Reading a nanobody interface with a DNA topoisomerase

The starting design is a 119-residue nanobody that sets all three CDR loops against a largely helical surface of an ATP-hydrolyzing DNA topoisomerase from Modestobacter sp. Leaf380. Every structure and outcome here comes from computation, and none from an assay.

Target sequence, possibly a single domain: MVFPETEDDRSSTRRRVRQSAPSTMISPMTTPAKTRRRLEQRVYFLSALAQAGDHRAAVLGIVERSADRAAAVTGLRAQFGWEDLQARAVLSQQLEAWAQDRRADVATDLADARAALADLG

Starting binder: QVQLQESGGGLVQSGGSLRLSCAASRNISSFLEIGWYRQAPGNQRELVASIFNNIFTKYVDSVKGRFTISRDIAENTVYLQMNSLNPEDTAVYYCKGEAVDGGRLVDYWGKGTQVTVSS

Numbering runs sequentially along each chain, without an antibody scheme. Binder E33 and E98 form salt bridges with target R38, and the binder's S29 backbone hydrogen-bonds to target R42. In CDR2, N53, I55 and F56 cover a hydrophobic patch of target F45, L49 and A89. In CDR3, V100 rests on target L39, and L105 on target T30, T35 and R38. Each mutant is made from, and judged against, the best design so far: the incumbent.

Problem: Good or bad for predicted binding: F52L, V100D, R104Y and L105N?

Solution: Very bad. The mutant cannot be placed reliably. Binder V100 and L105 supplied nonpolar contacts around target L39 and T35, so making them polar is a plausible cost.

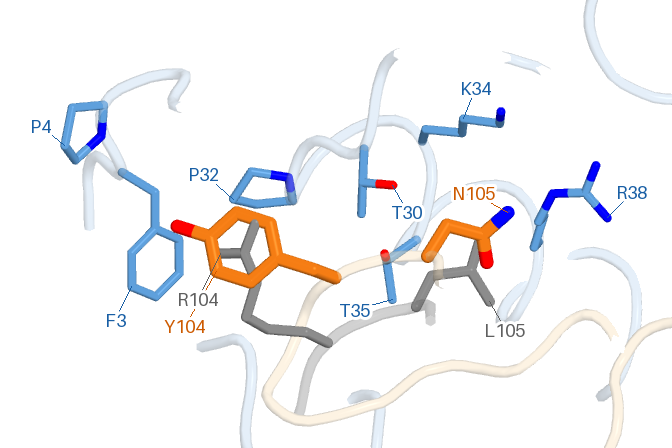
L105N and R104Y near target T30, T35 and R38, with old side chains gray, new ones orange and target residues blue. These views use one predicted model apiece and draw its polar contacts as dashes; some don't hold up in repeat predictions, and the text doesn't count them.

Problem: What's the modelled binding outcome of F31M, F56H and R104M?

Solution: A large reduction, with no dependable pose. Binder F56 lay against target F45 and A89, and the more polar histidine may suit that patch poorly, though it is only one of three suspects.

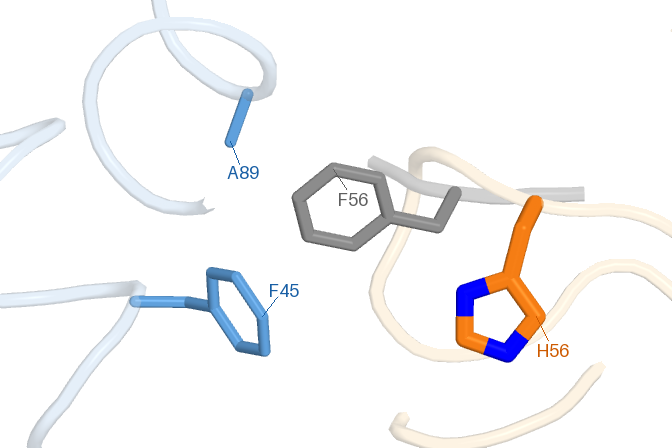
F56H beside target F45 and A89.

Problem: Are F52L, N53S and N54G expected to increase affinity?

Solution: No; a decrease is expected. These CDR2 residues lay along target R38, Q41, R42 and F45. Shrinking all three may remove support, but the new pose is too uncertain to tell.

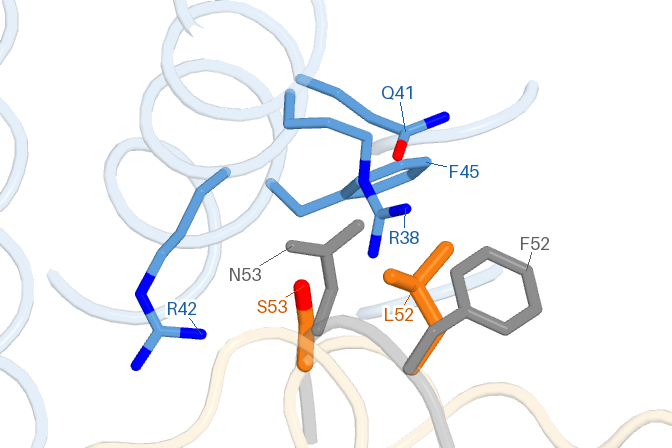
F52L and N53S laid onto the incumbent's pose, near target R38, Q41, R42 and F45.

Problem: Determine whether predicted binding rises after S30G, L32V, N53S and V100L.

Solution: Yes, it rises. The binder's G30 backbone and S53 both hydrogen-bond to target R42, while the longer L100 keeps target L39 and reaches D112 and A116. As the pose shifts, binder F52 settles against target R38 and Q41, and binder N27 bonds to target D105. The four changes share the credit and carry forward in the new incumbent.

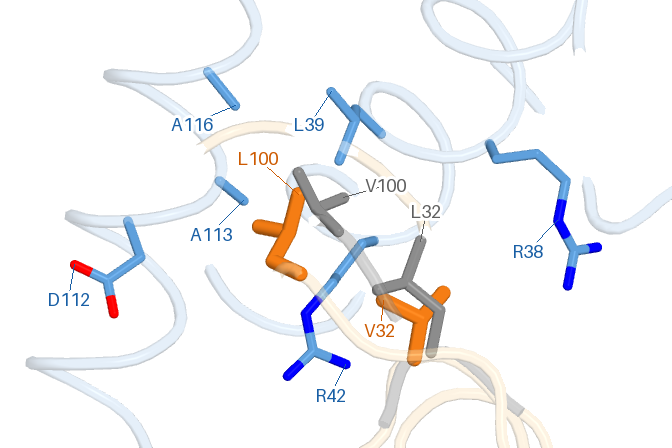
V100L and L32V among target R38, L39, R42, D112 and A116.

Problem: Does the F31N, Y108A mutant lose predicted affinity?

Solution: Yes, a great deal, and no reliable pose remains. Binder F31 bonded to target R42 through its backbone, and binder Y108 only grazed target M25. Those contacts explain little; perhaps the rings support the loops.

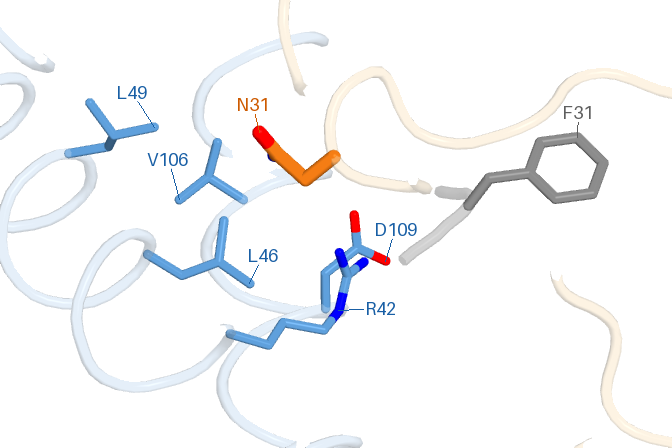
F31N laid onto the incumbent's pose, near target R42, L46 and L49.

Problem: Good or bad for modelled binding: N27A, V32Q and D107Y?

Solution: Bad. Binder Y107 gains contacts with target E7, M29 and K34, and binder Q32 bonds to the target's R38 backbone. However, position 27 releases target D105, and binder F31 and S53 lose their bonds to target R42. These losses may outweigh the gains.

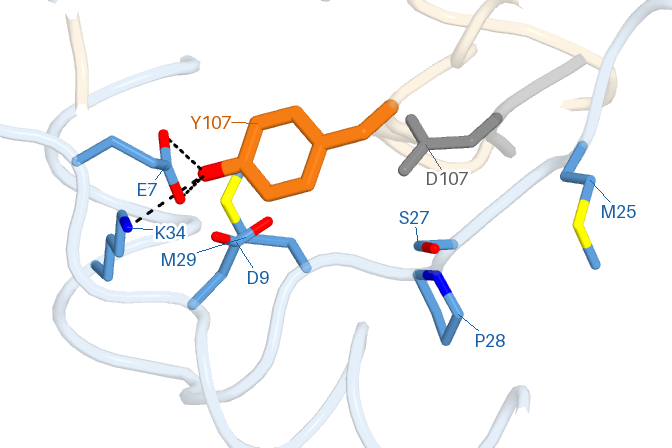
D107Y among target E7, S27, M29 and K34.

Problem: What's the predicted binding outcome of G30S, F52I and N54G?

Solution: A reduction. Binder F52 lay across target R38, Q41, R42 and F45, whereas isoleucine merely brushes target E5 and Q41. Binder position 30 also loses its backbone bond to target R42. Either loss could matter.

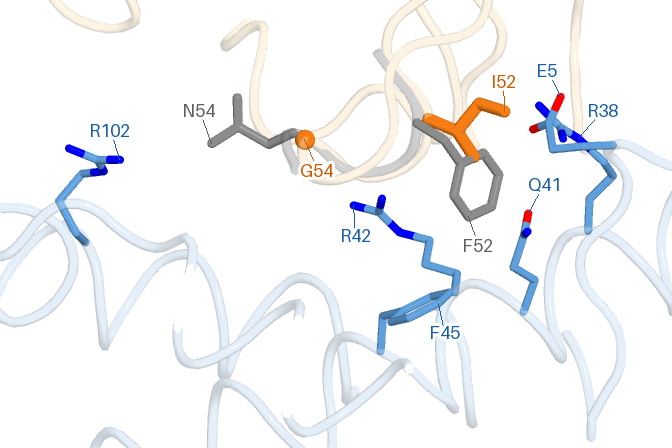
F52I and N54G near target R38, Q41, R42 and F45.

Problem: Are E33D, S53Y and D107S expected to increase affinity?

Solution: No; a large decrease is expected. Binder D33, one carbon shorter than glutamate, loses the salt bridge to target R38. Bulky binder Y53 reaches target L46 but gives up the bond to R42. Loosening both arginines probably hurts.

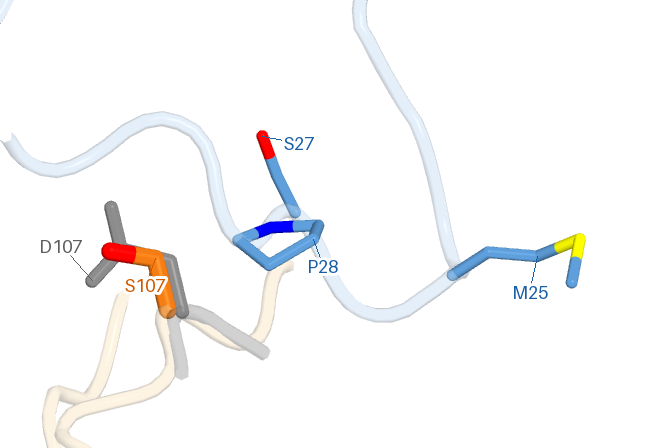
D107S beside target M25, S27 and P28.

Problem: Determine whether computed binding rises after I55V and K58L.

Solution: No, it falls. Binder V55 still meets target F45, L49 and A89, and binder L58 adds a contact with target P4. The pose moves, but the contacts do not explain the fall.

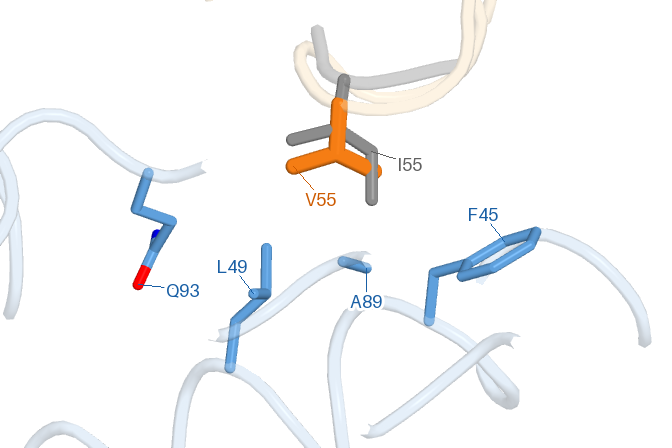
I55V against target F45, L49 and A89.

Problem: Does the G30S, F52L mutant lose predicted affinity?

Solution: Yes, it does. Binder S30 keeps the backbone bond to target R42 this time, but L52 only skims the target and binder S53 loses its bond to R42. The aromatic ring at 52 looks useful, although it has not been changed alone.

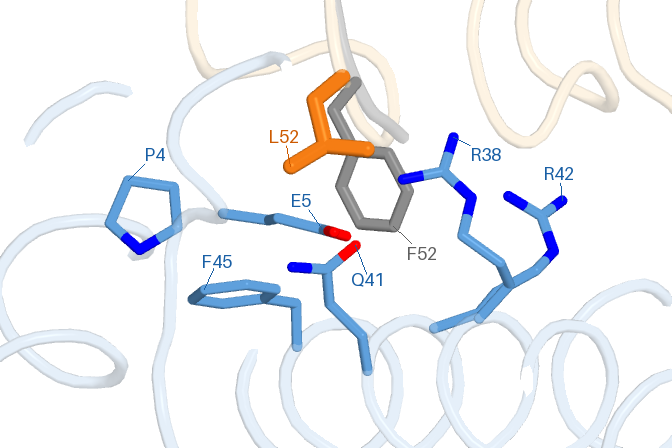
F52L near target E5, R38, Q41 and F45.

Problem: Good or bad for predicted binding: S29Y, I55L, E98Y and V106T?

Solution: Very bad, with no trustworthy placement. Tyrosine cannot replace the salt bridge from binder E98 to target R38, one likely cost among the four changes.

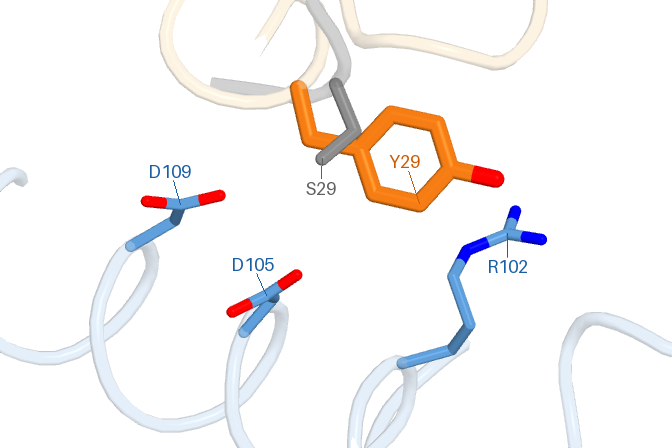
S29Y laid onto the incumbent's pose, near target R102, D105 and D109.

Problem: What's the computed binding outcome of K58N and G103K?

Solution: An improvement. Binder G103 hardly reached target A116, whereas lysine lies along A115, A116 and D119, bringing positive charge toward an acidic residue. Binder N58 makes light contact with target E5. The lysine seems the likelier contributor, and both changes join the incumbent.

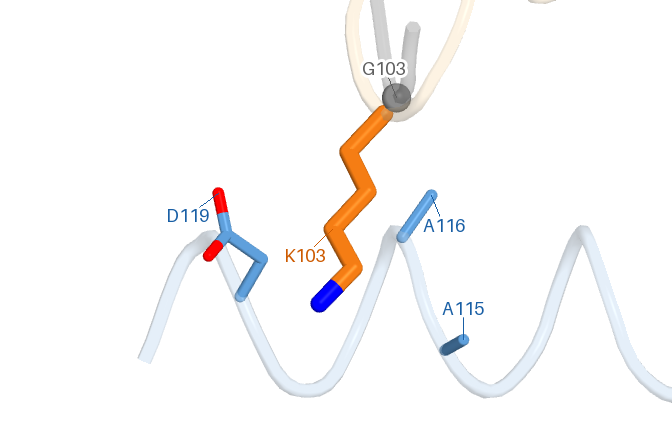
G103K beside target A115, A116 and D119.

Problem: Are G30R and F31T expected to increase affinity?

Solution: No; a large decrease is expected. Binder R30 gains salt bridges to target D109 and D112 but loses its backbone bond to target R42. Binder S53 also releases R42, and binder N27 releases target D105. The new charge pairs apparently cannot pay for that disruption.

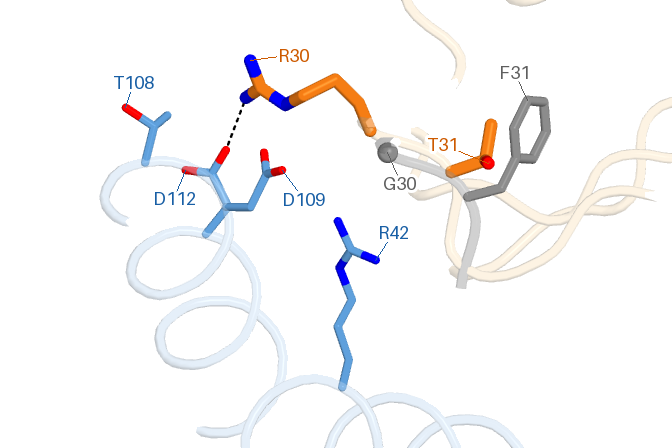
G30R and F31T near target R42, D109 and D112.

Problem: Determine whether modelled binding rises after N58L and K103G.

Solution: No, it falls sharply. Binder G103 gives up most of the contact along target A115, A116 and D119, while nonpolar binder L58 sits against charged target E5. Both could contribute.

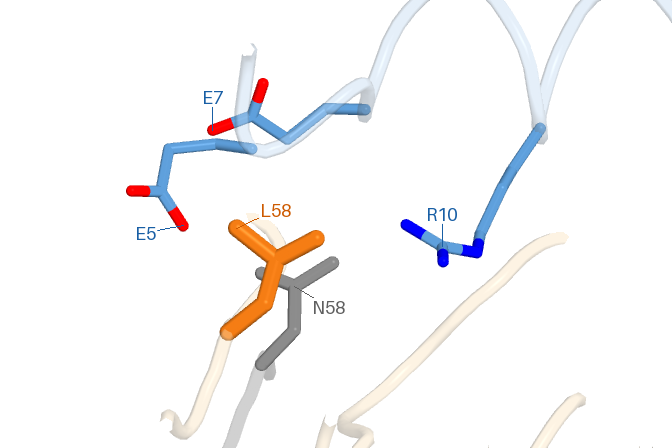
N58L near target E5, E7 and R10.

Problem: Does the L100F, K103F, R104V, V106L mutant lose predicted affinity?

Solution: Yes, heavily, and its position becomes uncertain. Binder L100 and K103 both fitted against target A116. Rigid rings may fit poorly there, and phenylalanine offers target D119 no complementary charge.

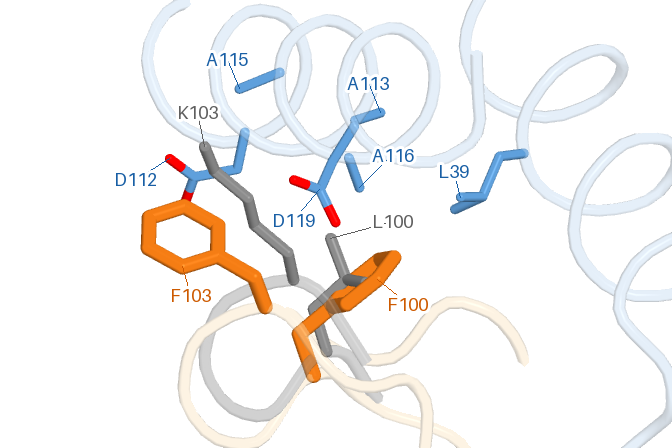
K103F and L100F laid onto the incumbent's pose, near target L39, A116 and D119.

Problem: Good or bad for computed binding: G30E, E33P and R104T?

Solution: Very bad. Without a credible pose we can only infer why. Proline removes the charge that paired binder E33 with target R38 and may distort CDR1, while binder E30 could repel target D109.

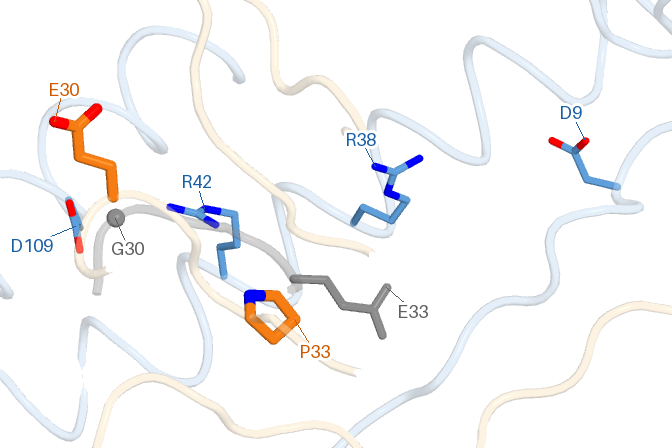
E33P and G30E near target R38, R42 and D109.

Problem: What's the predicted binding outcome of L100G, K103S and D107T?

Solution: A large reduction, with no convincing pose. Trimming binder L100 and K103 probably strips CDR3 of its reach to target L39, A116 and D119.

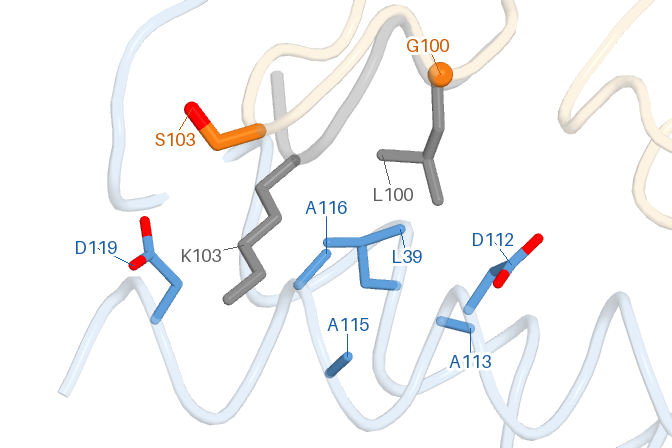
K103S and L100G laid onto the incumbent's pose, near target L39, A116 and D119.

Problem: Are I55V, F56Y and T57P expected to increase affinity?

Solution: Yes, an increase is expected, and all three join the incumbent. Binder V55 meets target F45 as well as L49 and A89, while binder Y56 keeps target F45 and trades A89 for L85. Binder P57 makes no lasting contact but may stiffen the loop. In the shifted pose, binder F52 meets target R42 and binder K103 forms a salt bridge with target D119, though binder N27 loses target D105. Since I55V also appeared in a losing mutant, its company seems to matter.

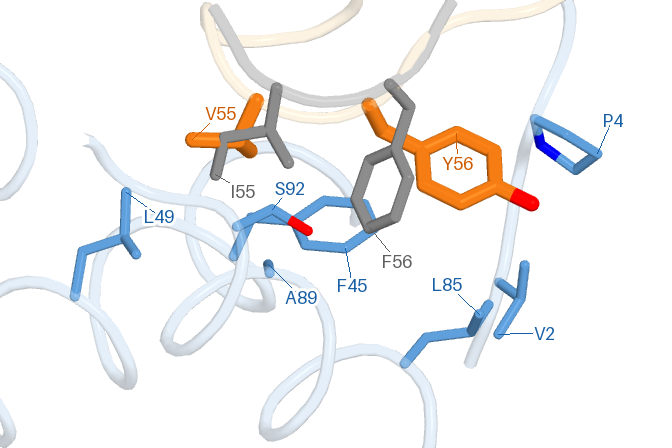
F56Y and I55V against target F45, L49, L85 and A89.

Problem: Determine whether predicted binding rises after G102S and R104T.

Solution: No, it stays about flat, and the incumbent stands. Binder R104 only grazed target M29, and neither new residue holds a contact, which suggests these positions contribute little.

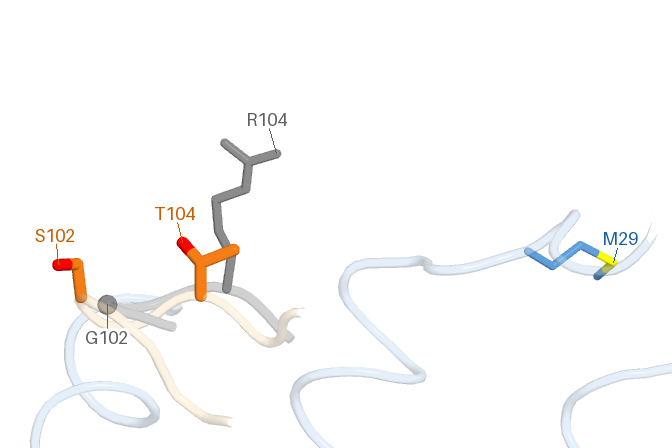
R104T and G102S with target M29.

The best design overall carries S30G, L32V, N53S, I55V, F56Y, T57P, K58N, V100L and G103K. It is predicted to bind far better than the start, with a confidently modelled interface.

Final binder: QVQLQESGGGLVQSGGSLRLSCAASRNISGFVEIGWYRQAPGNQRELVASIFSNVYPNYVDSVKGRFTISRDIAENTVYLQMNSLNPEDTAVYYCKGEALDGKRLVDYWGKGTQVTVSS

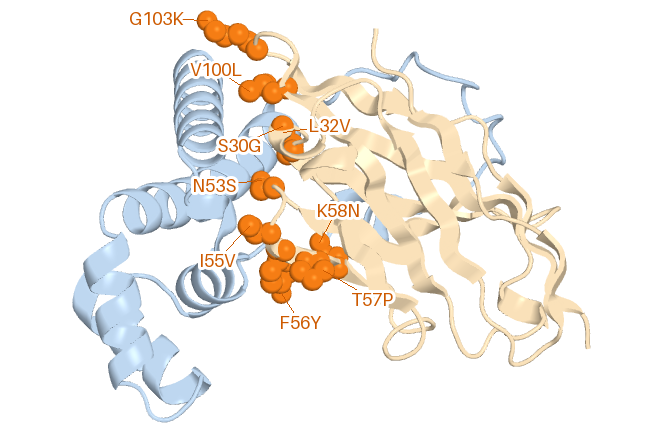
The whole final complex, with the target pale blue, the binder pale orange and side chains that differ from the start as orange spheres.

What, then, does this target want? The predictions favor a binder that satisfies two arginines. Target R38 takes salt bridges from glutamates at binder positions 33 and 98. Target R42 takes hydrogen bonds from the binder's G30 and F31 backbones and from a small serine at 53, with binder V32 alongside and the F52 ring spanning both arginines.

Around that center, they favor a branched nonpolar residue at binder 55 and phenylalanine or tyrosine at 56, covering the patch around target F45. Binder N58 offers hydrogen bonds to the target's P4 and E5 backbones. In CDR3, leucines at 100 and 105 suit target L39 and T35 respectively, and lysine at 103 reaches target D119.

The predictions disfavor shortening or removing those glutamates, losing the rings at binder 31 and 52, and putting acidic, tiny or aromatic residues at binder 100. They also disfavor new contacts bought at the expense of the bonds to target R42. Because every mutant combines changes, each of these preferences remains an inference.